# Mutating a nanobody against a lactoylglutathione lyase-like lyase

The site on this lactoylglutathione lyase-like lyase poses a mixed chemical problem. Its strands and loops set aromatic side chains, which favor burial, close to acidic and basic ones, which need water or a polar partner. A binder must cover the former without stranding the latter.

Target sequence: MAIAFNHTIVAAADREESARFFTEIFGLPPAKEFGPFLAVEVSNGVSLDFATARNADFPPQHYAFLVSEDDFDAIYGRIRERGLQHWADPRGRHSGEINHNDGGRGVYFQDPGGHYLEILTRPYGSGGDAQA

Starting nanobody: DVQLVESGGGLVHPGGSLRLSCAASGRTDSIKMTGWFRQAPGKDREFVAAIEWNGSSTYYADSVQGRFTISRDNDKNSVYLQMNSLKPEDTAVYYCAALASVRRGNRREPKIYWGRGTQVTVSS

Backbone model:
Amino acid sequence: MAIAFNHTIVAAADREESARFFTEIFGLPPAKEFGPFLAVEVSNGVSLDFATARNADFPPQHYAFLVSEDDFDAIYGRIRERGLQHWADPRGRHSGEINHNDGGRGVYFQDPGGHYLEILTRPYGSGGDAQA
Amino acid sequence: DVQLVESGGGLVHPGGSLRLSCAASGRTDSIKMTGWFRQAPGKDREFVAAIEWNGSSTYYADSVQGRFTISRDNDKNSVYLQMNSLKPEDTAVYYCAALASVRRGNRREPKIYWGRGTQVTVSS
Repeated sequence: MAIAFNHTIVAAADREESARFFTEIFGLPPAKEFGPFLAVEVSNGVSLDFATARNADFPPQHYAFLVSEDDFDAIYGRIRERGLQHWADPRGRHSGEINHNDGGRGVYFQDPGGHYLEILTRPYGSGGDAQA
Repeated sequence: DVQLVESGGGLVHPGGSLRLSCAASGRTDSIKMTGWFRQAPGKDREFVAAIEWNGSSTYYADSVQGRFTISRDNDKNSVYLQMNSLKPEDTAVYYCAALASVRRGNRREPKIYWGRGTQVTVSS
């Protein structure tokens, strides 16, 4: 049995602002408009469909993206170039830092809709065992 | 590559009904969503309705909510728009469209395929 994540709707206060932010930060082509959605595909074909929410008080979500080391450099470079606030951890205690979890790199930042975006170069838990 | 062929347009009196059909062929395994758009003379093309290609979620423009119903048949290669309580402002060329995932080099990206359109005229 194979189950593959195909797409998700990403709530936005302004779908144009959120989709543009995402494509510019991640270095992706401009979104394609299809009805209520601005569709952006990541490398494995999963679609993020940005939609303006009827009520702007939508709950923030957490979206994490596995990226290569080179893509991390490019994306983090754009985060810094734009002066975007970012953190090493999801609780916001290490502002302006990145983490090195699992022998890779990771960082958190926010999109215009208030969602938490994360990029990481190694899957969670992939850095090996620790003796207890 | 996806080909889309619309049918079912015509002339109808206000309050009447029409059912549009769209047959999809070609690389239909690449389609993620299908829908209907319309364009009245001198106006921009506007969204009418969409349905996920694999068939559970539907979306409608506010102007047609409650009057139009988008559906697919069991073979999943045909999309329908049932238009009820038609008004003169529904007069337009109606286009079937498909949002597909296509390969460009070593990455994938969205692409929209369009049919040729079918005329719907709502007139006394």

All structures and binding changes here are computed predictions, not experimental observations. Numbering runs sequentially along each chain, not by an antibody scheme. Mutations are always in the binder, and each candidate is built from and compared with the parent, the best design so far.

## p.Leu99Trp and p.Arg108His

In CDR3, Leu99 rests against target Phe34, and Arg108 against target Gly45. With both mutations in place, predicted binding is far weaker than the parent's. No reliable pose emerges. Tryptophan may be too bulky here, but the two mutations cannot be judged separately.

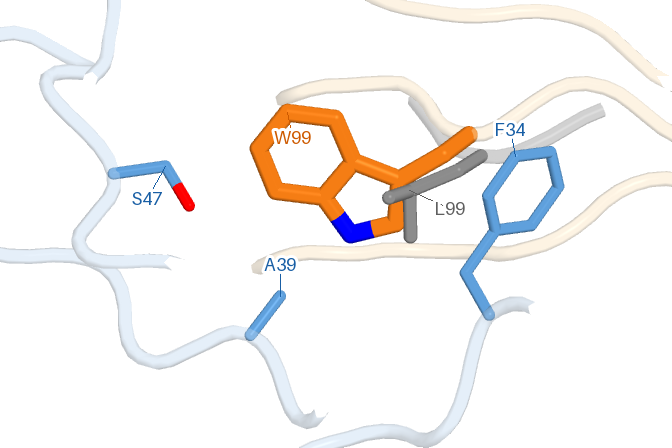
p.Leu99Trp near target Phe34, Ala39 and Ser47, with the old side chain gray, the new one orange and target residues blue. In every panel, a dashed line is a polar contact in that particular model; the text counts only contacts that most of the models share.

## p.Tyr59Asp and p.Leu99Tyr

Tyr59 in CDR2 covers target Pro36 and Phe37, while Leu99 meets target Phe34. Changing both brings a severe predicted impairment. The complex cannot be modelled with confidence; plausibly, aspartate is a poor cover for nonpolar rings.

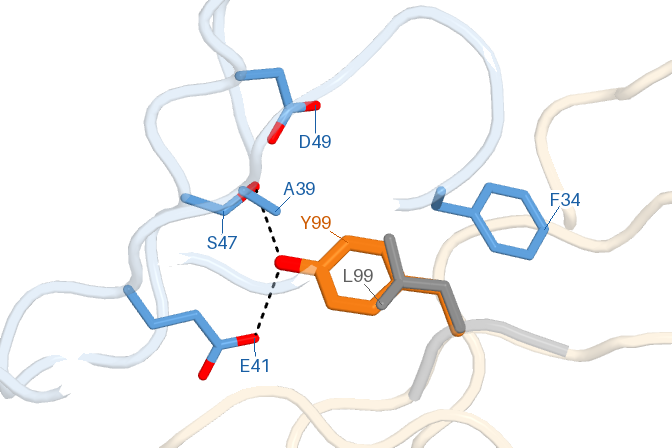
p.Leu99Tyr near target Phe34, Ala39, Glu41, Ser47 and Asp49.

## p.Thr34Ile and p.Gly35Val

The binder's Thr34 and Gly35, in CDR1, only graze target Phe34. Enlarging both is predicted to hurt binding badly. There is no dependable pose to inspect, though branched side chains might crowd this spot or disturb the nanobody's fold.

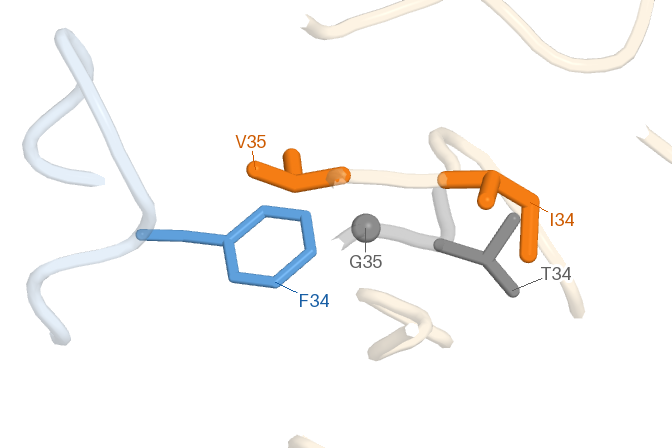
p.Gly35Val and p.Thr34Ile beside target Phe34.

## p.Thr34Val and p.Pro110His

Thr34 brushes target Phe34, and Pro110 in CDR3 lies across target Lys32, Ala39 and Glu41. With these mutations, modelled binding is stronger, and the candidate becomes the parent.

Val34 remains marginal. His110 keeps proline's partners, reaches target Val40 and hydrogen-bonds to target Ser47, while binder Arg108 moves from target Gly45 to Glu41. Fuller coverage of the strands is a likely reason, although neither mutation is tested alone.

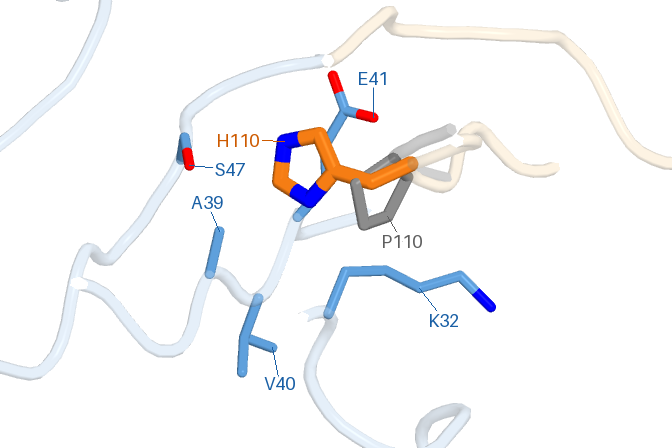
p.Pro110His among target Lys32, Ala39, Val40, Glu41 and Ser47.

## p.Gly35Asn and p.Leu99Ser

Binder Gly35 skims target Phe34, and Leu99 presses against it. What follows from replacing them is a large computed impairment. No pose is trustworthy, but small, polar serine would presumably bury little of that ring.

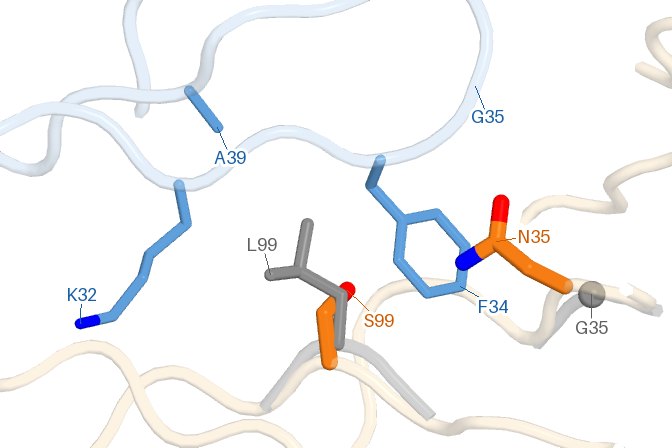
p.Leu99Ser and p.Gly35Asn, overlaid on the parent's pose, near target Lys32, Phe34, Gly35 and Ala39.

## p.Glu52Arg, p.Arg103Leu and p.Asn106Gly

Glu52 in CDR2 hydrogen-bonds to target His7 in the starting complex; Arg103 and Asn106 in CDR3 have no lasting target partner. The trio is predicted to help binding, and all three mutations carry forward.

Arg52 lies against target His7 and forms a salt bridge with target Asp49. Leu103 and Gly106 stay off the interface, though binder Arg108 adds contact with target Ser43 and Gly45. Replacing a negative charge near an aspartate with a positive one is the simplest explanation, but indirect loop effects may contribute.

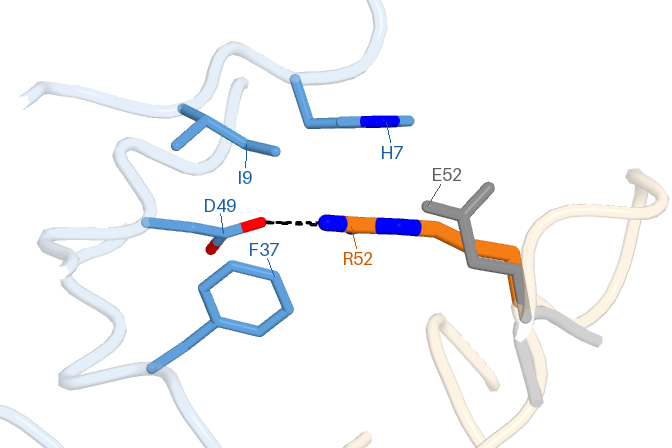
p.Glu52Arg near target His7, Ile9, Phe37 and Asp49.

## p.Arg52Glu, p.Trp53Arg and p.His110Pro

Arg52 engages target His7 and Asp49, and Trp53 has no steady partner. His110 spans the target's strands, hydrogen-bonding to Ser47 and the Ala39 backbone. With all three replaced, predicted binding is much weaker.

Glu52 scarcely reaches target His7, Arg53 finds no partner, and Pro110 keeps only target Lys32 and Glu41. Losing both the salt bridge and strand coverage probably explains the drop.

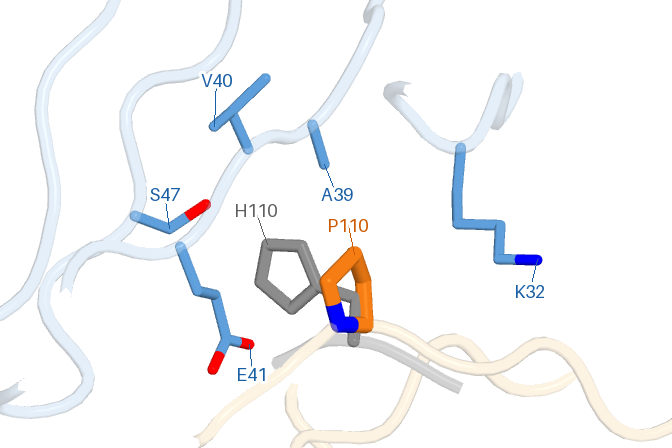
p.His110Pro among target Lys32, Ala39, Val40, Glu41 and Ser47.

## p.Arg108Lys and p.His110Trp

Arg108 lies along target Glu41, Ser43 and Gly45, near His110 on the strands. Mutating the pair leads to a major impairment in the model.

Lys108 retains only target Glu41. Trp110 covers the same residues as histidine, without its hydrogen bonds. Binder Lys32 also loses its salt bridge to target Glu41 and its hydrogen bond to the target Gly45 backbone, suggesting that the large ring displaces a useful neighbor.

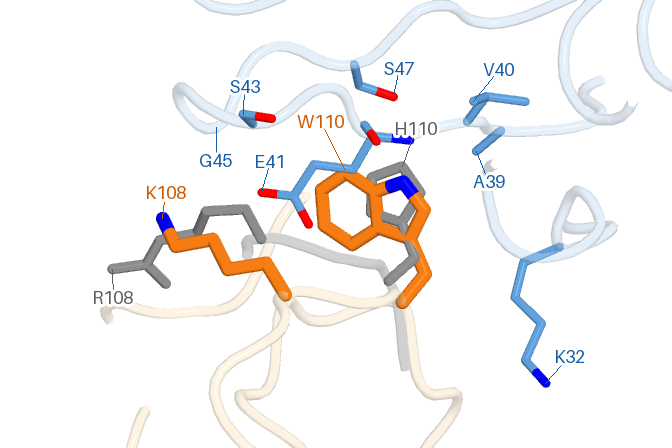
p.His110Trp and p.Arg108Lys near target Lys32, Ala39, Val40, Glu41, Ser43, Gly45 and Ser47.

## p.Gly35Ser, p.Ala98Met and p.Leu99Phe

Binder Gly35 and Ala98 lightly touch target Phe34, which Leu99 contacts firmly. These mutations are predicted to hurt binding greatly.

The pose shifts. Phe99 spreads over target Glu33, Phe34 and Gly35, Ser35 grazes target Gly35, and Met98 has no stable partner. Binder Phe37 leaves target Phe34, and binder Lys32 abandons target Glu41 and Gly45. The added bulk seems to buy local contact at the expense of overall fit.

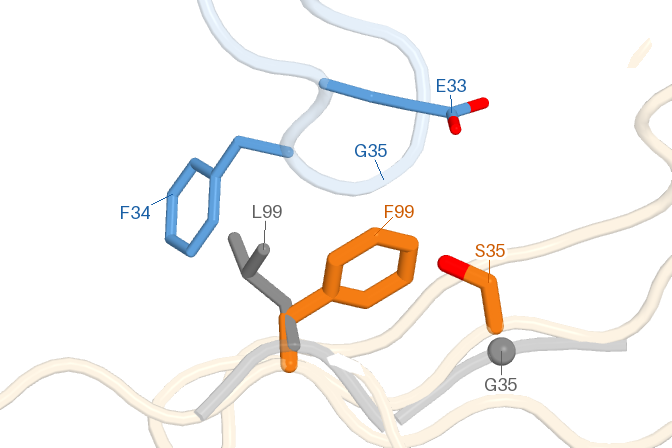
p.Leu99Phe and p.Gly35Ser, with the parent overlaid on the new pose, near target Glu33, Phe34 and Gly35.

## p.Arg52Glu and p.His110Pro

Arg52 pairs with target Asp49, and His110 bonds to target Ala39 and Ser47. With the starting residues restored at both positions, expected binding is far weaker than the parent's.

The salt bridge disappears, and Pro110 misses target Val40 and Ser47. Since Trp53 is untouched this time, these two reversions suffice for a large loss, though their individual shares remain unknown.

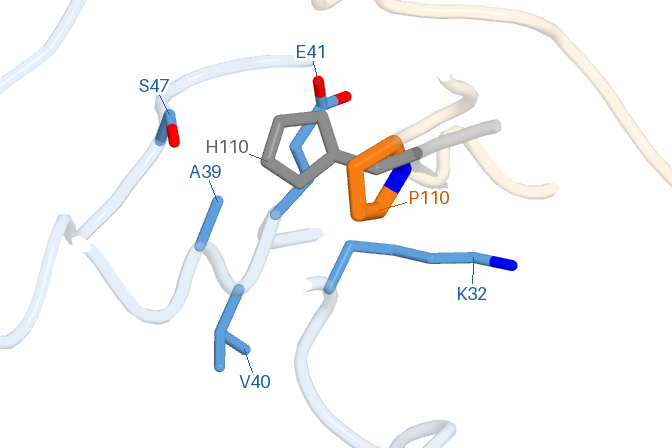
p.His110Pro beside target Lys32, Ala39, Val40, Glu41 and Ser47.

## p.Leu99Gln and p.Arg108Glu

Leu99 sits on target Phe34, and Arg108 on target Glu41, Ser43 and Gly45. Changing them produces a steep predicted impairment. The binder finds no convincing pose. Glutamate could repel target Glu41, while glutamine would put a polar amide against an aromatic surface.

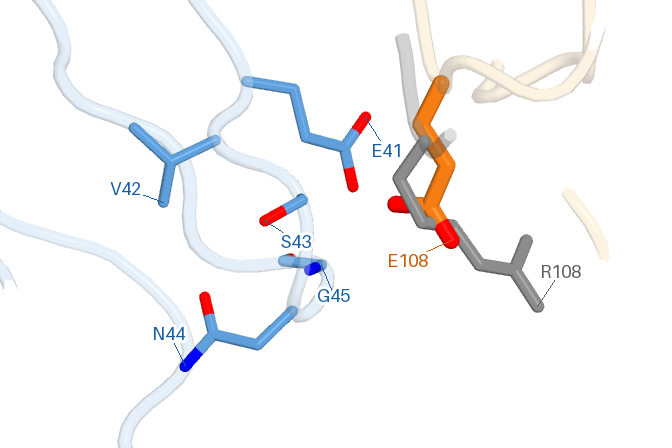
p.Arg108Glu near target Glu41, Val42, Ser43, Asn44 and Gly45.

## p.Arg52Ser and p.Leu99Trp

Arg52 contacts target His7 and Asp49; Leu99 contacts target Phe34. This combination is computed to hurt binding severely. Its placement is uncertain, but serine cannot form a salt bridge, and tryptophan may again fit poorly.

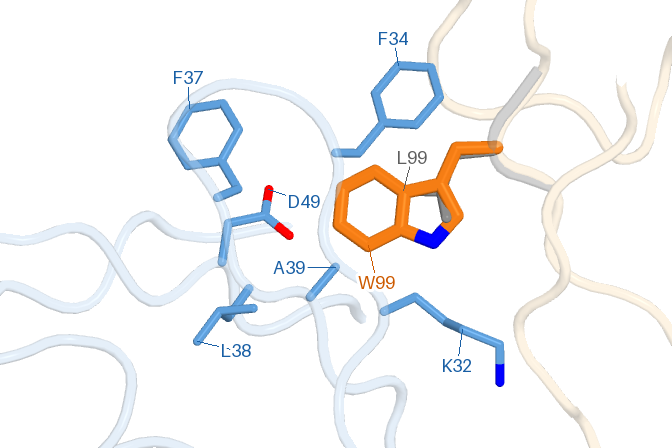
p.Leu99Trp, overlaid on the parent's pose, near target Lys32, Phe34, Phe37, Leu38, Ala39 and Asp49.

## p.Lys32Pro and p.Glu109Gly

Binder Lys32 bonds to target Glu41 and the Gly45 backbone. Glu109 touches target Pro29 and hydrogen-bonds through its own backbone to target Glu41. With both replaced, modelled binding is much weaker.

Pro32 makes no lasting contact. Gly109 keeps the backbone bond but loses target Pro29, and binder His110 loses its bond to target Ala39. Removing lysine's charged tip probably matters, and both mutations could alter loop shape.

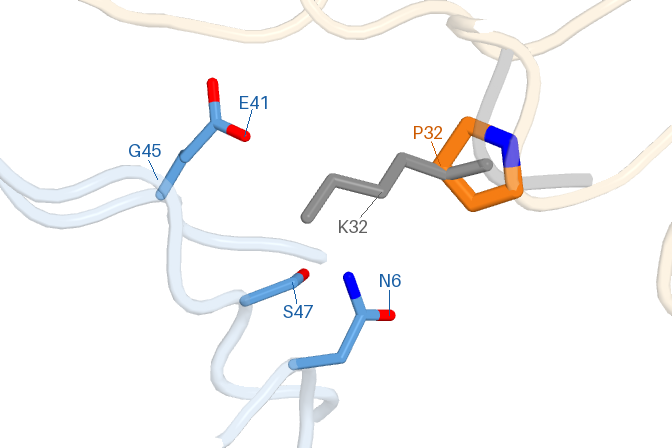
p.Lys32Pro near target Asn6, Glu41, Gly45 and Ser47.

## p.Arg52Lys and p.Ser101Arg

Arg52 bridges to target Asp49, and Ser101 in CDR3 hydrogen-bonds to target Glu41. The predicted consequence of these mutations is a large impairment.

Lys52 keeps the charge but loses the bridge, hardly touching target His7. Arg101 bonds to target Asn6, Glu41 and Gly45, while binder Lys32 switches to target Ser47 and Asp49. Arg101 apparently takes over a neighbor's partners, so its new bonds need not be a net gain.

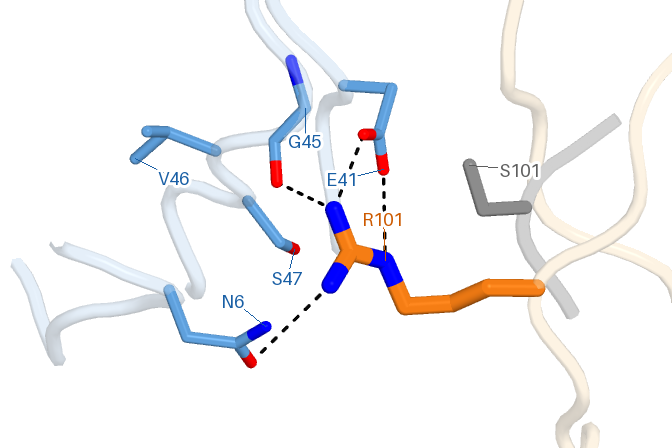
p.Ser101Arg among target Asn6, Glu41, Gly45, Val46 and Ser47.

## p.Leu99Phe and p.Ile112Glu

Leu99 and Ile112 both lean on target Phe34, and Ile112 also meets target Lys32. Replacing them is predicted to hurt binding heavily. No credible pose results. Glutamate might have paired with the target lysine, but a charge probably suits the adjacent ring poorly.

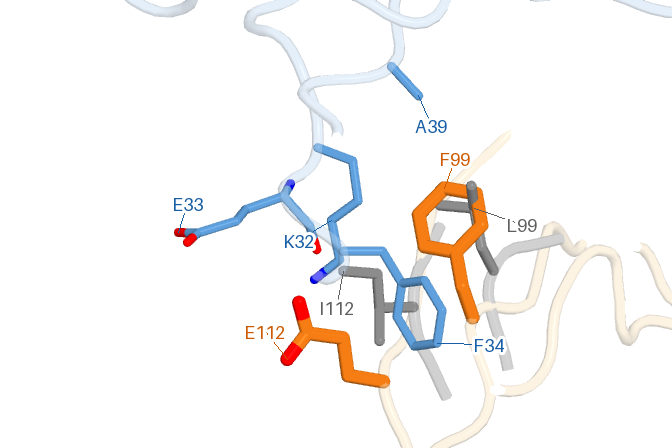
p.Leu99Phe and p.Ile112Glu near target Lys32, Glu33, Phe34 and Ala39.

## p.Ser56Gly and p.His110Leu

Ser56 in CDR2 has no steady target contact, while His110 both covers the strands and hydrogen-bonds to them. With these mutations, predicted binding is stronger, giving a new parent.

Gly56 stays clear of the target. Leu110 packs against target Lys32, Ala39, Val40 and Glu41 without histidine's hydrogen bonds. Binder Arg52 gains a hydrogen bond to target His7, while binder Glu109 loses its bond to target Glu41. Snug packing may matter more than polarity at 110, although Gly56 could contribute indirectly.

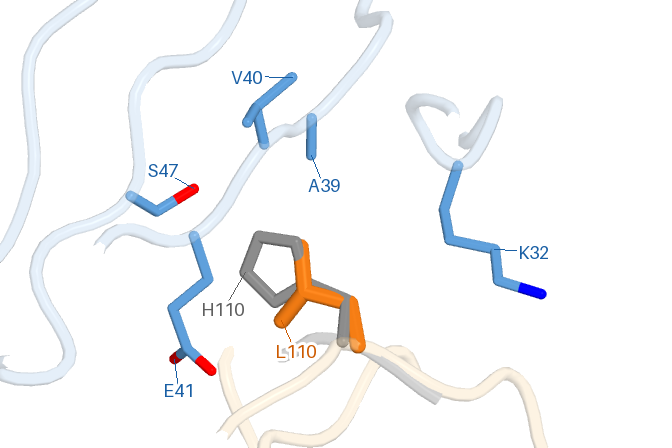
p.His110Leu among target Lys32, Ala39, Val40, Glu41 and Ser47.

## p.Leu110Lys and p.Ile112Thr

Leu110 covers target Lys32, Ala39, Val40 and Glu41, and Ile112 rests on target Phe34. Mutating both brings a sharp computed impairment.

Lys110 bonds to target Glu41 and Ser47 but loses Val40, and the smaller Thr112 still meets target Phe34. Binder Lys32 loses target Glu41 and Gly45, suggesting that the two binder lysines compete for one acid.

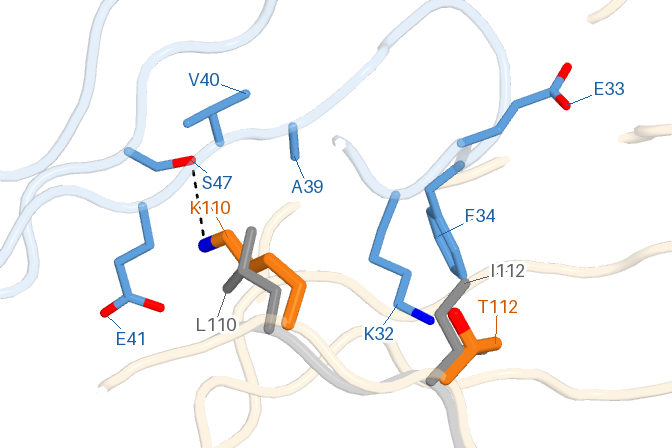
p.Leu110Lys and p.Ile112Thr near target Lys32, Glu33, Phe34, Ala39, Val40, Glu41 and Ser47.

## p.Lys32Asn, p.Val34Thr and p.Arg52Thr

Binder Lys32 holds target Glu41 and Gly45, Val34 grazes target Phe34, and Arg52 engages target His7 and Asp49. These mutations are predicted to hurt binding greatly.

Asn32, Thr34 and Thr52 only brush target Ser47, Phe34 and His7, respectively. Both salt bridges vanish, and new packing elsewhere, such as binder Tyr59 on target Ile9, apparently cannot compensate.

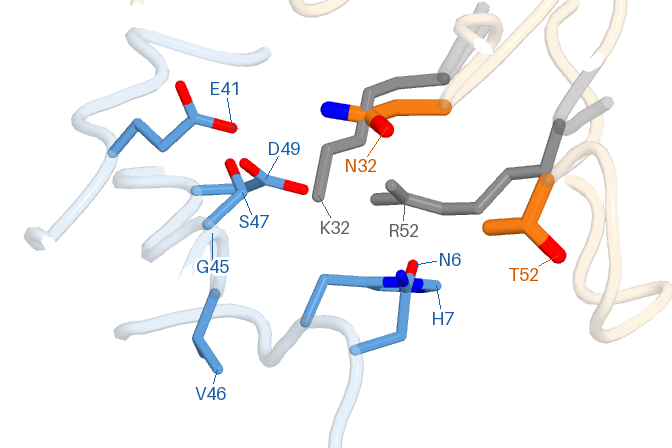
p.Lys32Asn and p.Arg52Thr near target Asn6, His7, Glu41, Gly45, Val46, Ser47 and Asp49.

## The resulting design

The best design carries p.Thr34Val, p.Glu52Arg, p.Ser56Gly, p.Arg103Leu, p.Asn106Gly and p.Pro110Leu. Its interface is confidently modelled, and its predicted binding is far stronger than that of the starting nanobody.

Final sequence: DVQLVESGGGLVHPGGSLRLSCAASGRTDSIKMVGWFRQAPGKDREFVAAIRWNGGSTYYADSVQGRFTISRDNDKNSVYLQMNSLKPEDTAVYYCAALASVLRGGRRELKIYWGRGTQVTVSS

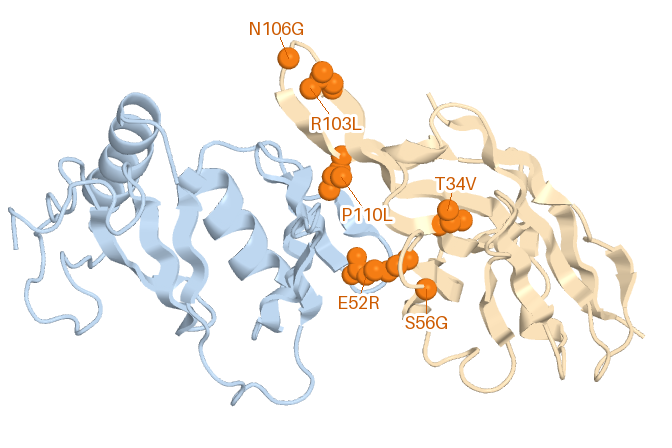
The final complex, with the target pale blue, the binder pale orange and side chains that differ from the start as orange spheres.

## What this target wants

The predictions favor a nonpolar cradle for target Phe34, made from binder Met33, Phe37, Ala50, Ala97, Leu99 and Ile112, with binder Phe47 and Tyr59 covering the nearby target Pro36. They favor keeping leucine at binder position 99 and glycine at 35: every candidate replacing either fares much worse, though always with other mutations present.

The target's acids are best served by long, basic binder side chains: Lys32 for target Glu41, supported by Ser101 and Arg108, and Arg52 for target Asp49 and His7. At binder position 110, the predictions favor a medium-sized side chain that reaches target Val40, with leucine in the best design.

They disfavor extra bulk or polarity around target Phe34, acidic residues facing the target's acids, and large or positive side chains that pull binder Lys32 away from target Glu41.